# Mutating a nanobody against a thioredoxin-like protein

The target is a thioredoxin-like fold domain-containing protein from Candidatus Saccharibacteria: MRVVVVYKQATDYARRVDEFLEDFKRQTGRELETLDPDTREGSGFAQTYDVVEYPTIIAISDDGQIQNQWKGLPLPTLSEVSYYV

The starting binder is a 124-residue nanobody: QVQLVETGGGLVQPGGSLRLSCTASGFPLSEFYMNWVRQAPGKGLEWLSGITRGSGRTSYADSVKGRFTISRDNAKNTLYLQMNSLQPDDTAVYFCARDPPSPYDYYDYDDLYWGQGTQVTVSS

Here is the predicted structure of the unmutated complex.
Amino acid sequence: MRVVVVYKQATDYARRVDEFLEDFKRQTGRELETLDPDTREGSGFAQTYDVVEYPTIIAISDDGQIQNQWKGLPLPTLSEVSYYV
Amino acid sequence: QVQLVETGGGLVQPGGSLRLSCTASGFPLSEFYMNWVRQAPGKGLEWLSGITRGSGRTSYADSVKGRFTISRDNAKNTLYLQMNSLQPDDTAVYFCARDPPSPYDYYDYDDLYWGQGTQVTVSS
């Protein structure tokens, strides 16, 4: 299971994502993978999973199937996301 | 009484460095996302940098990335901005600003609690 947070730093919404990521690590001990859609890797990922709204949190099974997805704001709860890790 | 006071501004030559401080009173600084924002003469507000409540993540505007470093010292209840490689375009009043207590909700600049500002002038 892979949980990825797709967002752009230095945007209006980024501080909320950064606080969420910090709280997630503090509560669960886990760091979520992040990708910037303006990078080579991040744009490829966004194209593959049709991520066009930011921020987006996406849970993907080992075989590449989307298990859940949360688009835009507000962000889901820490518990909703931690279910997939 | 909540208060934010910026210090450390002044006149500096191009290529120089300054360290700004923002001392908080009436609340624990470490419990809030904190920001640095500047306003050049005759221009709007420009967000520069932010730091999460636990200091685990920092963010920078492209215009200052690599030159400026945000940090805090919880024992002194003080936020810092280390500014290196200063250029004339960095001339502005620099403010620290505290986010609202609800870190996941959307808000704009009018919702922040602002300091008084400190003048930074970069000139030959």
């Amino acid at each position: 299971m892979r949980v990825v947070v797709v967002y752009k730093q230095a945007t209006d919404y980024a501080r909320r994502v950064d606080e969420f990521l910090e709280d997630f690590k503090r509560q669960t001990g886990r760091e979520l993978e992040t990708l910037d859609p303006d990078t080579r890797e991040g744009s490829g990922f966004a194209q593959t999973y049709d991520v066009v709204e930011y921020p987006t949190i996406i849970a993907i099974s080992d075989d590449g199937q989307i298990q859940n997805q949360w688009k835009g704001l507000p962000l889901p709860t820490l518990s909703e996301v931690s279910y997939y890790v | 009484q909540v208060q934010l006071v910026e210090t450390g501004g002044g006149l500096v030559q191009p290529g120089g460095s300054l360290r700004l401080s923002c001392t908080a009173s009436g609340f624990p600084l470490s419990e809030f996302y904190m920001n640095w924002v500047r306003q050049a003469p005759g221009k709007g507000l420009e967000w520069l940098s932010g730091i999460t409540r636990g200091s685990g993540r920092t963010s920078y505007a492209d215009s200052v990335k690599g030159r400026f470093t945000i940090s805090r010292d919880n024992a002194k209840n003080t936020l810092y901005l280390q500014m290196n490689s200063l250029q004339p375009d960095d001339t502005a009043v620099y403010f620290c600003a505290r986010d609202p207590p609800s870190p996941y909700d959307y808000y704009d600049y009018d919702d922040l609690y602002w300091g008084q500002g400190t003048q930074v002038t970069v000139s030959s």

The site centres on a charged target helix, with basic R15 and R16 beside acidic D18, E19, E22 and D23, flanked by loops. The binder's second recognition loop, CDR2, faces the acids, while CDR3 reaches the arginines. Numbering is sequential along each chain and follows no antibody scheme.

All structures and binding outcomes here are computed predictions, not measurements. Each mutant is built from, and compared with, the best design so far, called the template.

## 1. T52->R/Y104->F

Q: Binder T52 sits against target D18 and E19 and hydrogen-bonds to E22. Binder Y104 touches target E19 and F20 and hydrogen-bonds to D23. Is T52->R/Y104->F likely to hurt the interaction?

A: Yes, it is predicted to hurt badly. No reliable pose emerges. Arginine may be too bulky despite its suitable charge, and phenylalanine lacks tyrosine's hydrogen-bonding hydroxyl.

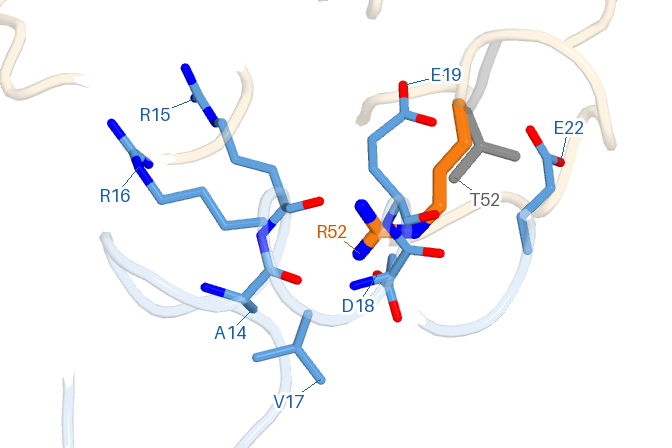
T52->R overlaid on the template pose near target D18, E19 and E22, with the old side chain gray, the new orange and the target blue. The close-ups each come from a single predicted structure, whose polar contacts are dashed; the text counts only contacts that most of the models share.

## 2. T52->I/Y106->W

Q: Binder T52 hydrogen-bonds to target E22, and binder Y106 rests on target D12 and R16. What does T52->I/Y106->W do to binding?

A: Predicted binding is greatly reduced, with no dependable placement. Isoleucine keeps threonine's branching but loses its hydroxyl, and tryptophan may crowd CDR3.

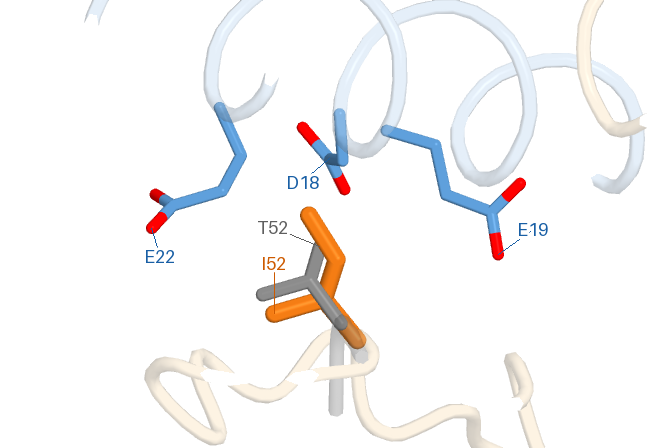
T52->I beside target D18, E19 and E22.

## 3. N35->E/L112->Y

Q: Binder N35, in CDR1, hydrogen-bonds to target R15, which binder L112, in CDR3, only grazes. Would N35->E/L112->Y help or hurt?

A: Hurt, by prediction. Binder E35 forms a salt bridge with target R15, binder Y112 finds no lasting contact, and binder Y106 leaves target R16. Burying a new charge may cost more than the bridge repays.

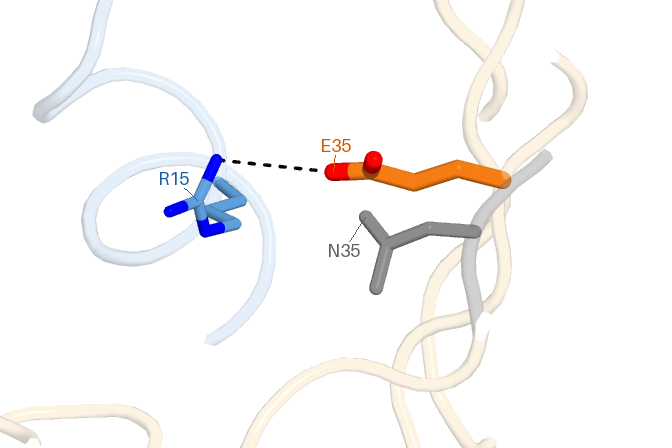
N35->E beside target R15.

## 4. S59->L/Y104->H

Q: Binder S59, in CDR2, hydrogen-bonds to target D18, and binder Y104 to target D23. Does S59->L/Y104->H enhance affinity over the template?

A: No, predicted affinity is sharply diminished, and the pose is uncertain. Leucine puts a greasy group where a hydroxyl met an acid, a plausible cause, though neither mutation is tested alone.

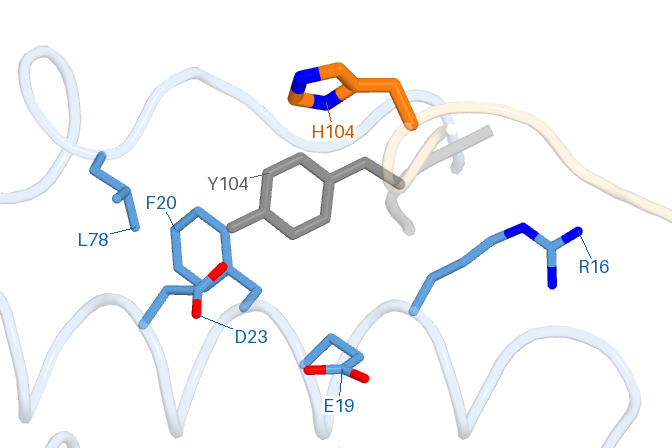
Y104->H overlaid on the template pose near target E19, F20 and D23.

## 5. T52->G/Y107->S

Q: Binder T52 nestles among target D18, E19 and E22, while binder Y107 leans on target R15. Suppose T52->G/Y107->S were present: would the binder be poorer?

A: Yes, it is expected to be far poorer, and no convincing complex forms. Shrinking both side chains probably removes useful packing, along with threonine's hydrogen bond.

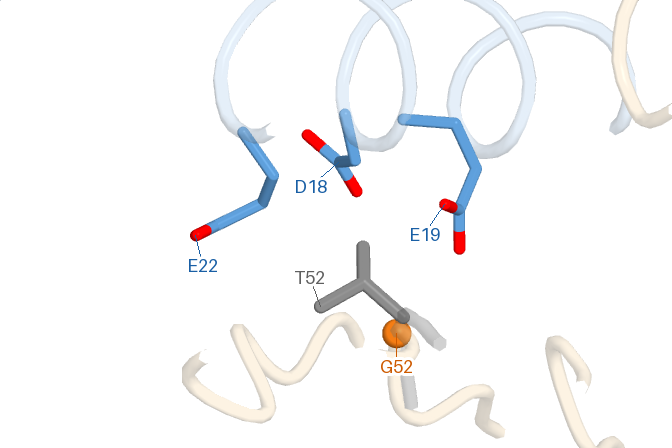
T52->G beside target D18, E19 and E22.

## 6. Y104->H/Y107->F

Q: Binder Y104 contacts target E19, F20 and D23, and binder Y107 contacts target R15. Is Y104->H/Y107->F an improvement on the template?

A: Yes, a predicted improvement, and it becomes the template. Binder H104 makes a backbone hydrogen bond with target R15, while binder F107 lies against target D12, their backbones hydrogen-bonded. Binder D105 gains a salt bridge to target R16 and contact with L73, and binder Y106 reaches target Y13, though binder S59 lets go of target D18. The pair seems to reseat CDR3 against the target's loops.

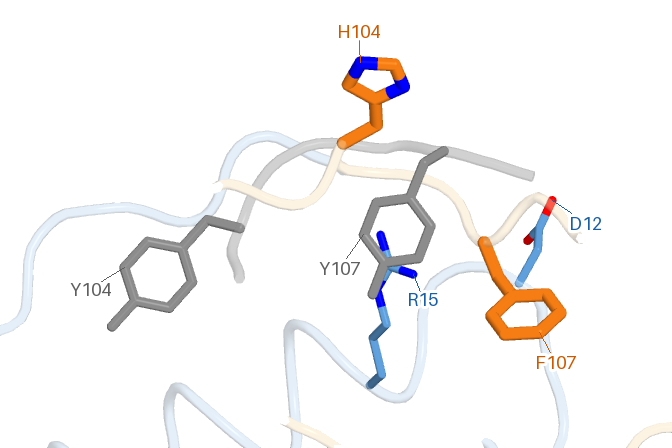
Y104->H/Y107->F near target D12 and R15, with the old binder overlaid on the new pose.

## 7. S55->H/Y106->R

Q: Binder S55 has a backbone hydrogen bond to target E22, and binder Y106 covers target D12, Y13 and L73. Is S55->H/Y106->R likely to hurt?

A: Yes, severely in the model. Binder H55 adds contacts with target E22, but binder T52, G54 and G56 lose their hydrogen bonds to it. Binder R106 trades aromatic packing for a salt bridge to target D12. The gains apparently cannot cover the losses.

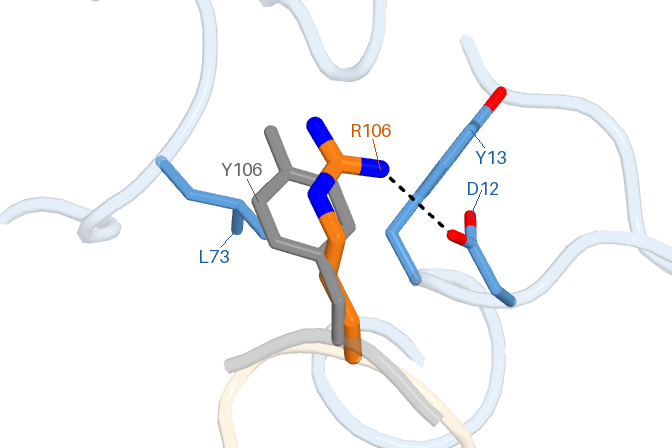
Y106->R beside target D12, Y13 and L73.

## 8. R57->K/D99->R

Q: Binder R57 forms a salt bridge with target D18, hydrogen-bonds to Y7 and touches L21. Binder D99, in CDR3, pairs with target R15. What follows from R57->K/D99->R?

A: Much weaker predicted binding, without a credible pose. The charge reversal at 99 probably repels target R15, and lysine may not reproduce arginine's contacts.

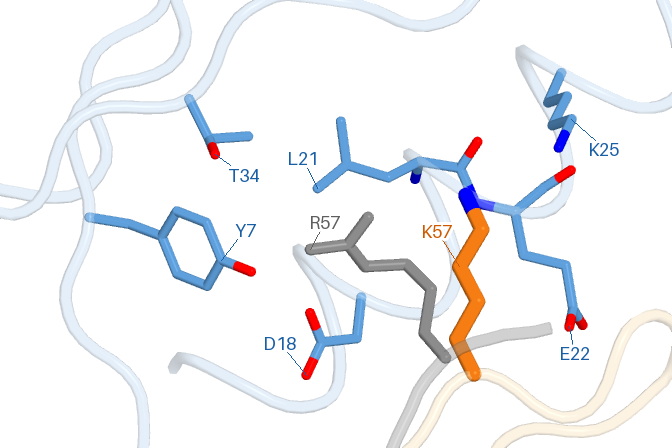
R57->K overlaid on the template pose near target Y7, D18 and L21.

## 9. G54->L/H104->Y

Q: Binder G54 and H104 make backbone hydrogen bonds with target E22 and R15, respectively. Would G54->L/H104->Y help or hurt?

A: Hurt greatly, the prediction says. Binder L54 keeps its bond and touches target E22 and R26. Binder Y104 regains its original contacts, while binder D105 loses target R16 and L73. Tyrosine may undo the reseating of CDR3, though leucine could share the blame.

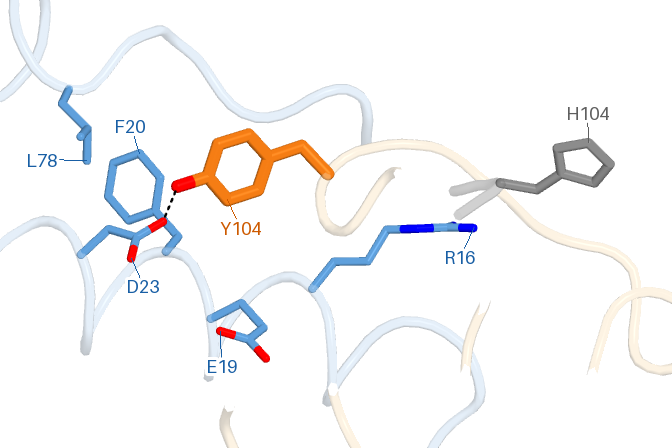
H104->Y near target E19, F20 and D23, with the old binder overlaid.

## 10. R57->Y/D105->Y

Q: Binder R57 engages target Y7, D18 and L21. Binder D105 pairs with target R16 and touches L73 and P74. Does R57->Y/D105->Y enhance affinity?

A: No, predicted affinity is comparable, so the template stays. Binder Y57 lies across target D18, L21 and E22, binder Y105 makes a backbone hydrogen bond with target R15, and binder S59 bonds to target Q9. These contacts may offset the lost salt bridges.

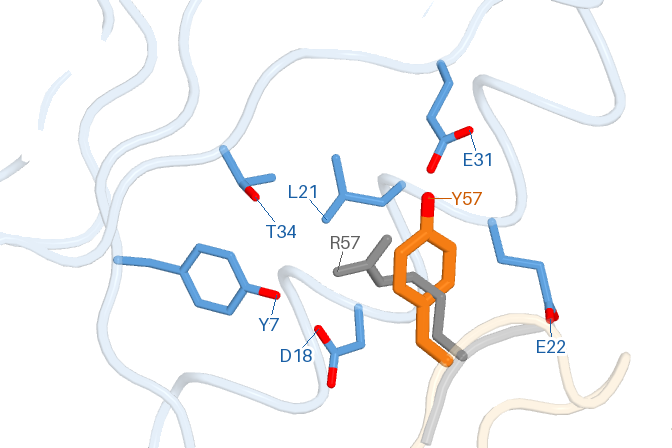
R57->Y beside target Y7, D18, L21 and E22.

## 11. R53->I/S55->G

Q: Binder R53 forms salt bridges with target E19 and D23, and binder S55 has a backbone bond to target E22. Suppose R53->I/S55->G were present: would binding be poorer?

A: Yes, far poorer as modelled, with no settled pose. Isoleucine cannot pair with the acids, and glycine may loosen the CDR2 turn.

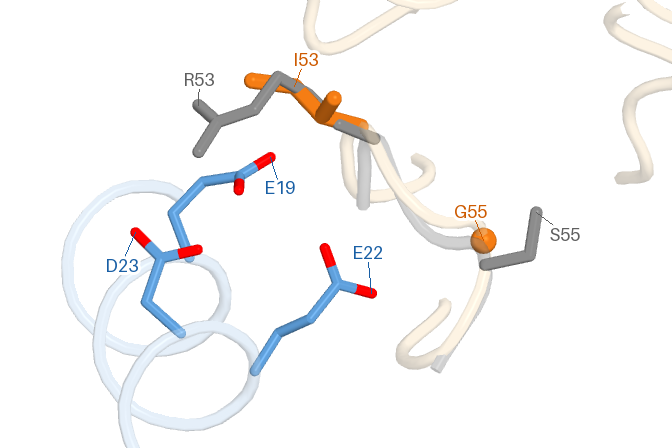
R53->I/S55->G beside target E19, E22 and D23.

## 12. T52->K/D99->Y

Q: Binder T52 hydrogen-bonds to target E22, and binder D99 pairs with target R15. Is T52->K/D99->Y an improvement?

A: No, it is predicted to be a large step backward. The nanobody docks differently, its K52 brushing target Q47 and D50 and its Y99 meeting target S43, G44 and Q47. The original site presumably no longer fits.

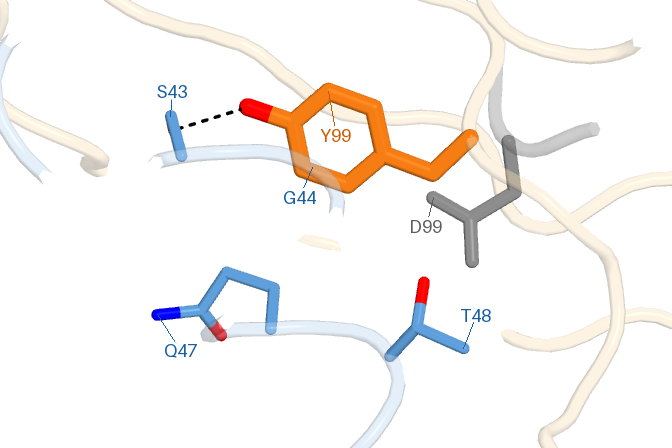
D99->Y near target S43, G44 and Q47, with the old binder overlaid.

## 13. T52->H/H104->D

Q: Binder T52 sits among target D18, E19 and E22, and binder H104 has a backbone bond with target R15. Is T52->H/H104->D likely to hurt?

A: Yes, a heavy loss is predicted, and placement is unreliable. A ring may not fit threonine's space, and aspartate adds negative charge near the acidic helix.

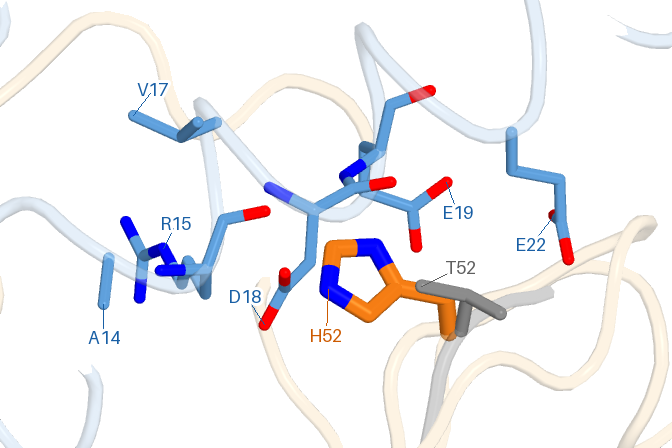
T52->H overlaid on the template pose near target D18, E19 and E22.

## 14. D99->Y/Y106->R

Q: Binder D99 pairs with target R15, and binder Y106 covers target D12, Y13 and L73. What is the consequence of D99->Y/Y106->R?

A: Greatly reduced binding in the model. The pose shifts, with binder Y99 against target R15 and binder R106 against target P74. Binder H104 and D105 lose their bonds to the target's arginines. Removing both a charge pair and aromatic packing probably unseats CDR3.

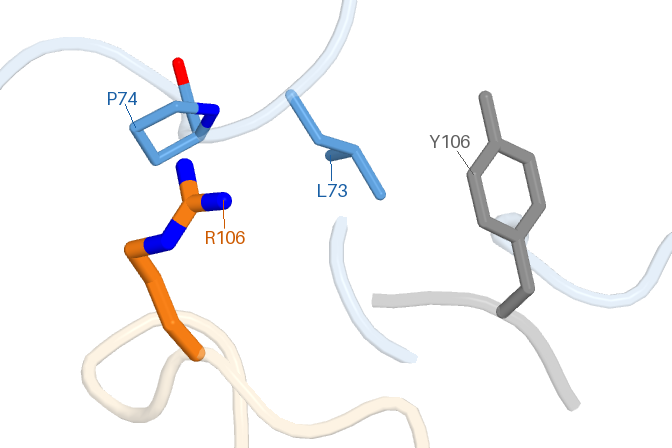
Y106->R near target L73 and P74, with the old binder overlaid.

## 15. R57->S/Y106->V

Q: Binder R57 reaches target Y7, D18 and L21, while binder Y106 rests on target D12, Y13 and L73. Would R57->S/Y106->V help or hurt?

A: Hurt badly, by prediction, leaving no trustworthy pose. Both replacements may be too short to span those surfaces.

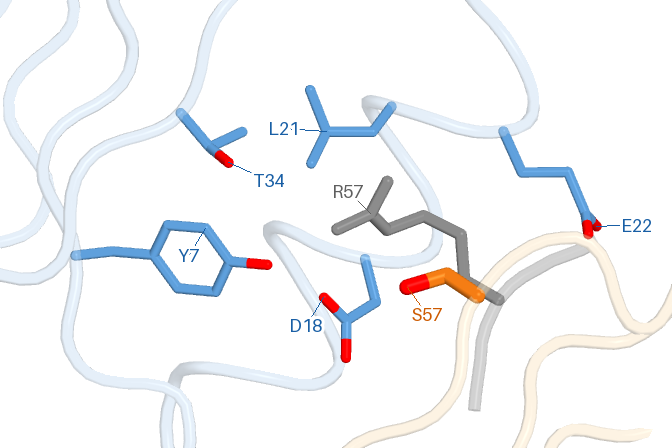
R57->S beside target Y7, D18 and L21.

## 16. Y33->S/D105->S

Q: Binder Y33, in CDR1, lies on target R15 and E19. Binder D105 contacts target R16, L73 and P74. Does Y33->S/D105->S enhance affinity?

A: No, computed affinity falls steeply, and the pose is unresolved. Since mutant 10 tolerates replacing D105, losing the Y33 ring is the likelier cause, although serine at 105 could also matter.

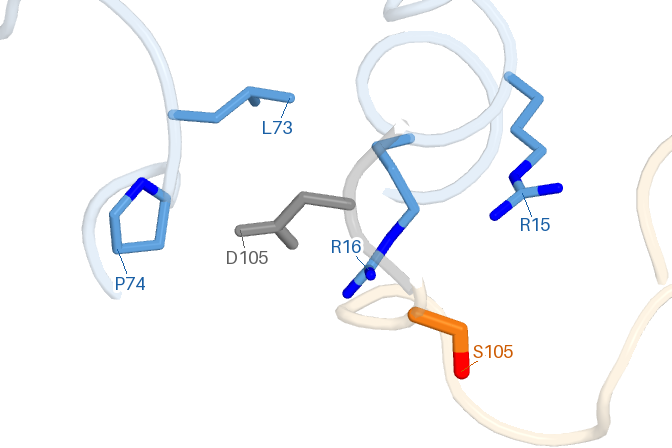
D105->S overlaid on the template pose near target R15, R16, L73 and P74.

## 17. P100->A/P103->E

Q: In CDR3, binder P100 has no consistent target contact, and binder P103 only skims target R15 and R16. Suppose P100->A/P103->E were present: would the binder be poorer?

A: No, it is predicted to be better, and it becomes the template. Binder A100 merely grazes target R16, and binder E103 makes no lasting contact. However, target R16 switches its salt bridge from binder D105 to D99 and hydrogen-bonds to the backbone at binder P101 and S102. Removing the rigid prolines may let the loop wrap around this arginine.

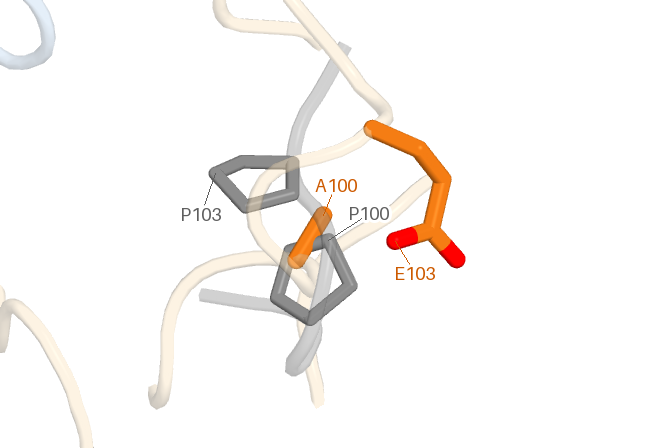
P100->A/P103->E with the old binder overlaid and no target residue close enough to draw.

## 18. T52->Y/R53->N

Q: Binder T52 hydrogen-bonds to target E22, and binder R53 pairs with target E19 and D23. Is T52->Y/R53->N an improvement on the template?

A: No, a large predicted step backward, with no clear docking position. Tyrosine probably crowds the helix, and neutral asparagine cannot form salt bridges.

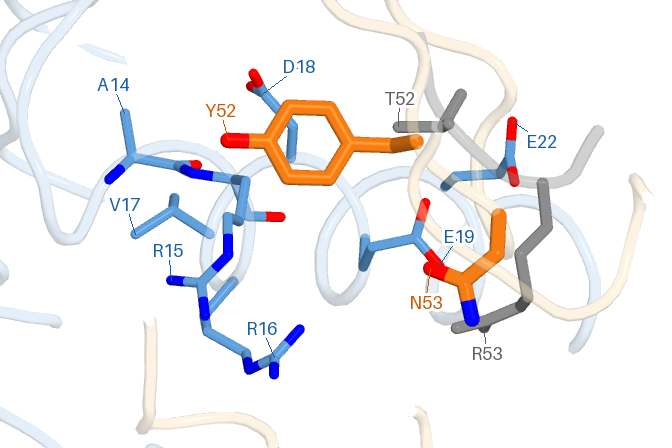
T52->Y/R53->N overlaid on the template pose near target D18, E19 and E22.

## 19. S55->D/S59->A

Q: Binder S55 has a backbone bond to target E22, and binder S59 now hydrogen-bonds to target Q9. Is S55->D/S59->A likely to hurt?

A: Yes, it is expected to hurt greatly, and no reliable complex appears. Aspartate probably repels target E22, while alanine removes a bonding hydroxyl.

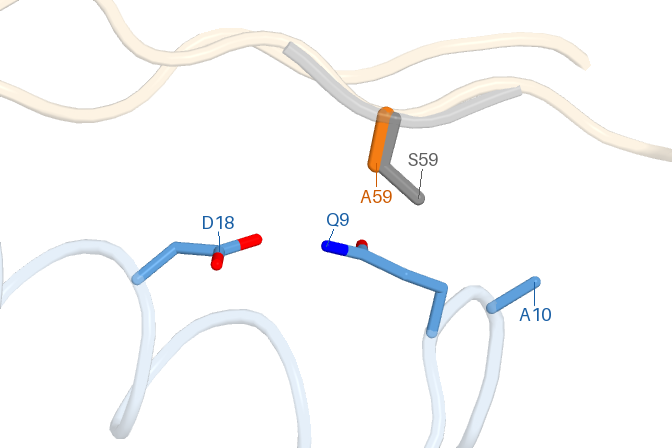
S59->A overlaid on the template pose near target Q9, A10 and D18.

## What this target wants

The best design carries P100->A/P103->E/Y104->H/Y107->F, from mutants 6 and 17, and is predicted to bind far better than the starting nanobody.

Its sequence is: QVQLVETGGGLVQPGGSLRLSCTASGFPLSEFYMNWVRQAPGKGLEWLSGITRGSGRTSYADSVKGRFTISRDNAKNTLYLQMNSLQPDDTAVYFCARDAPSEHDYFDYDDLYWGQGTQVTVSS

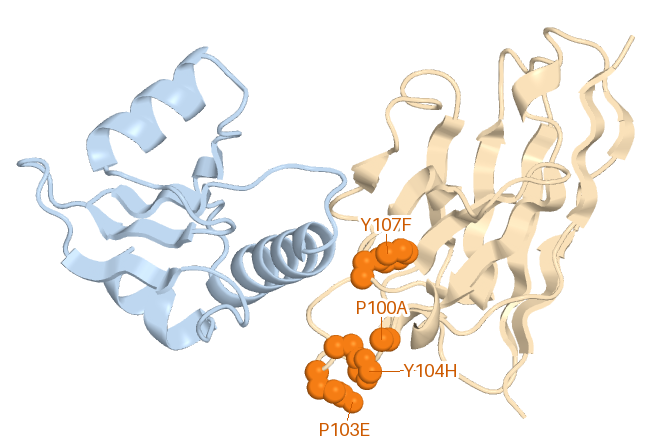
The final complex, with the target pale blue, the binder pale orange and the mutated side chains as orange spheres.

Because every mutant pairs mutations, preferences at single positions are inferences.

Against the target's acids, the predictions favor the original CDR2: small, hydroxyl-bearing T52, positive R53, and a turn through 56 whose backbone holds target E22. Binder position 57 suits a large side chain, arginine or perhaps tyrosine, and 59 a small polar one.

Around target R15 and R16, they favor an aromatic at binder 33, an acid at 99, and a CDR3 backbone available for hydrogen bonding, as with A100 and E103 together. Binder H104 with F107 appears to seat that loop, letting aromatic Y106 cover target D12, Y13 and L73.

The predictions argue against replacing binder T52, shrinking the contacting aromatics, placing like charges face to face, or trading established packing and hydrogen bonds for a new salt bridge.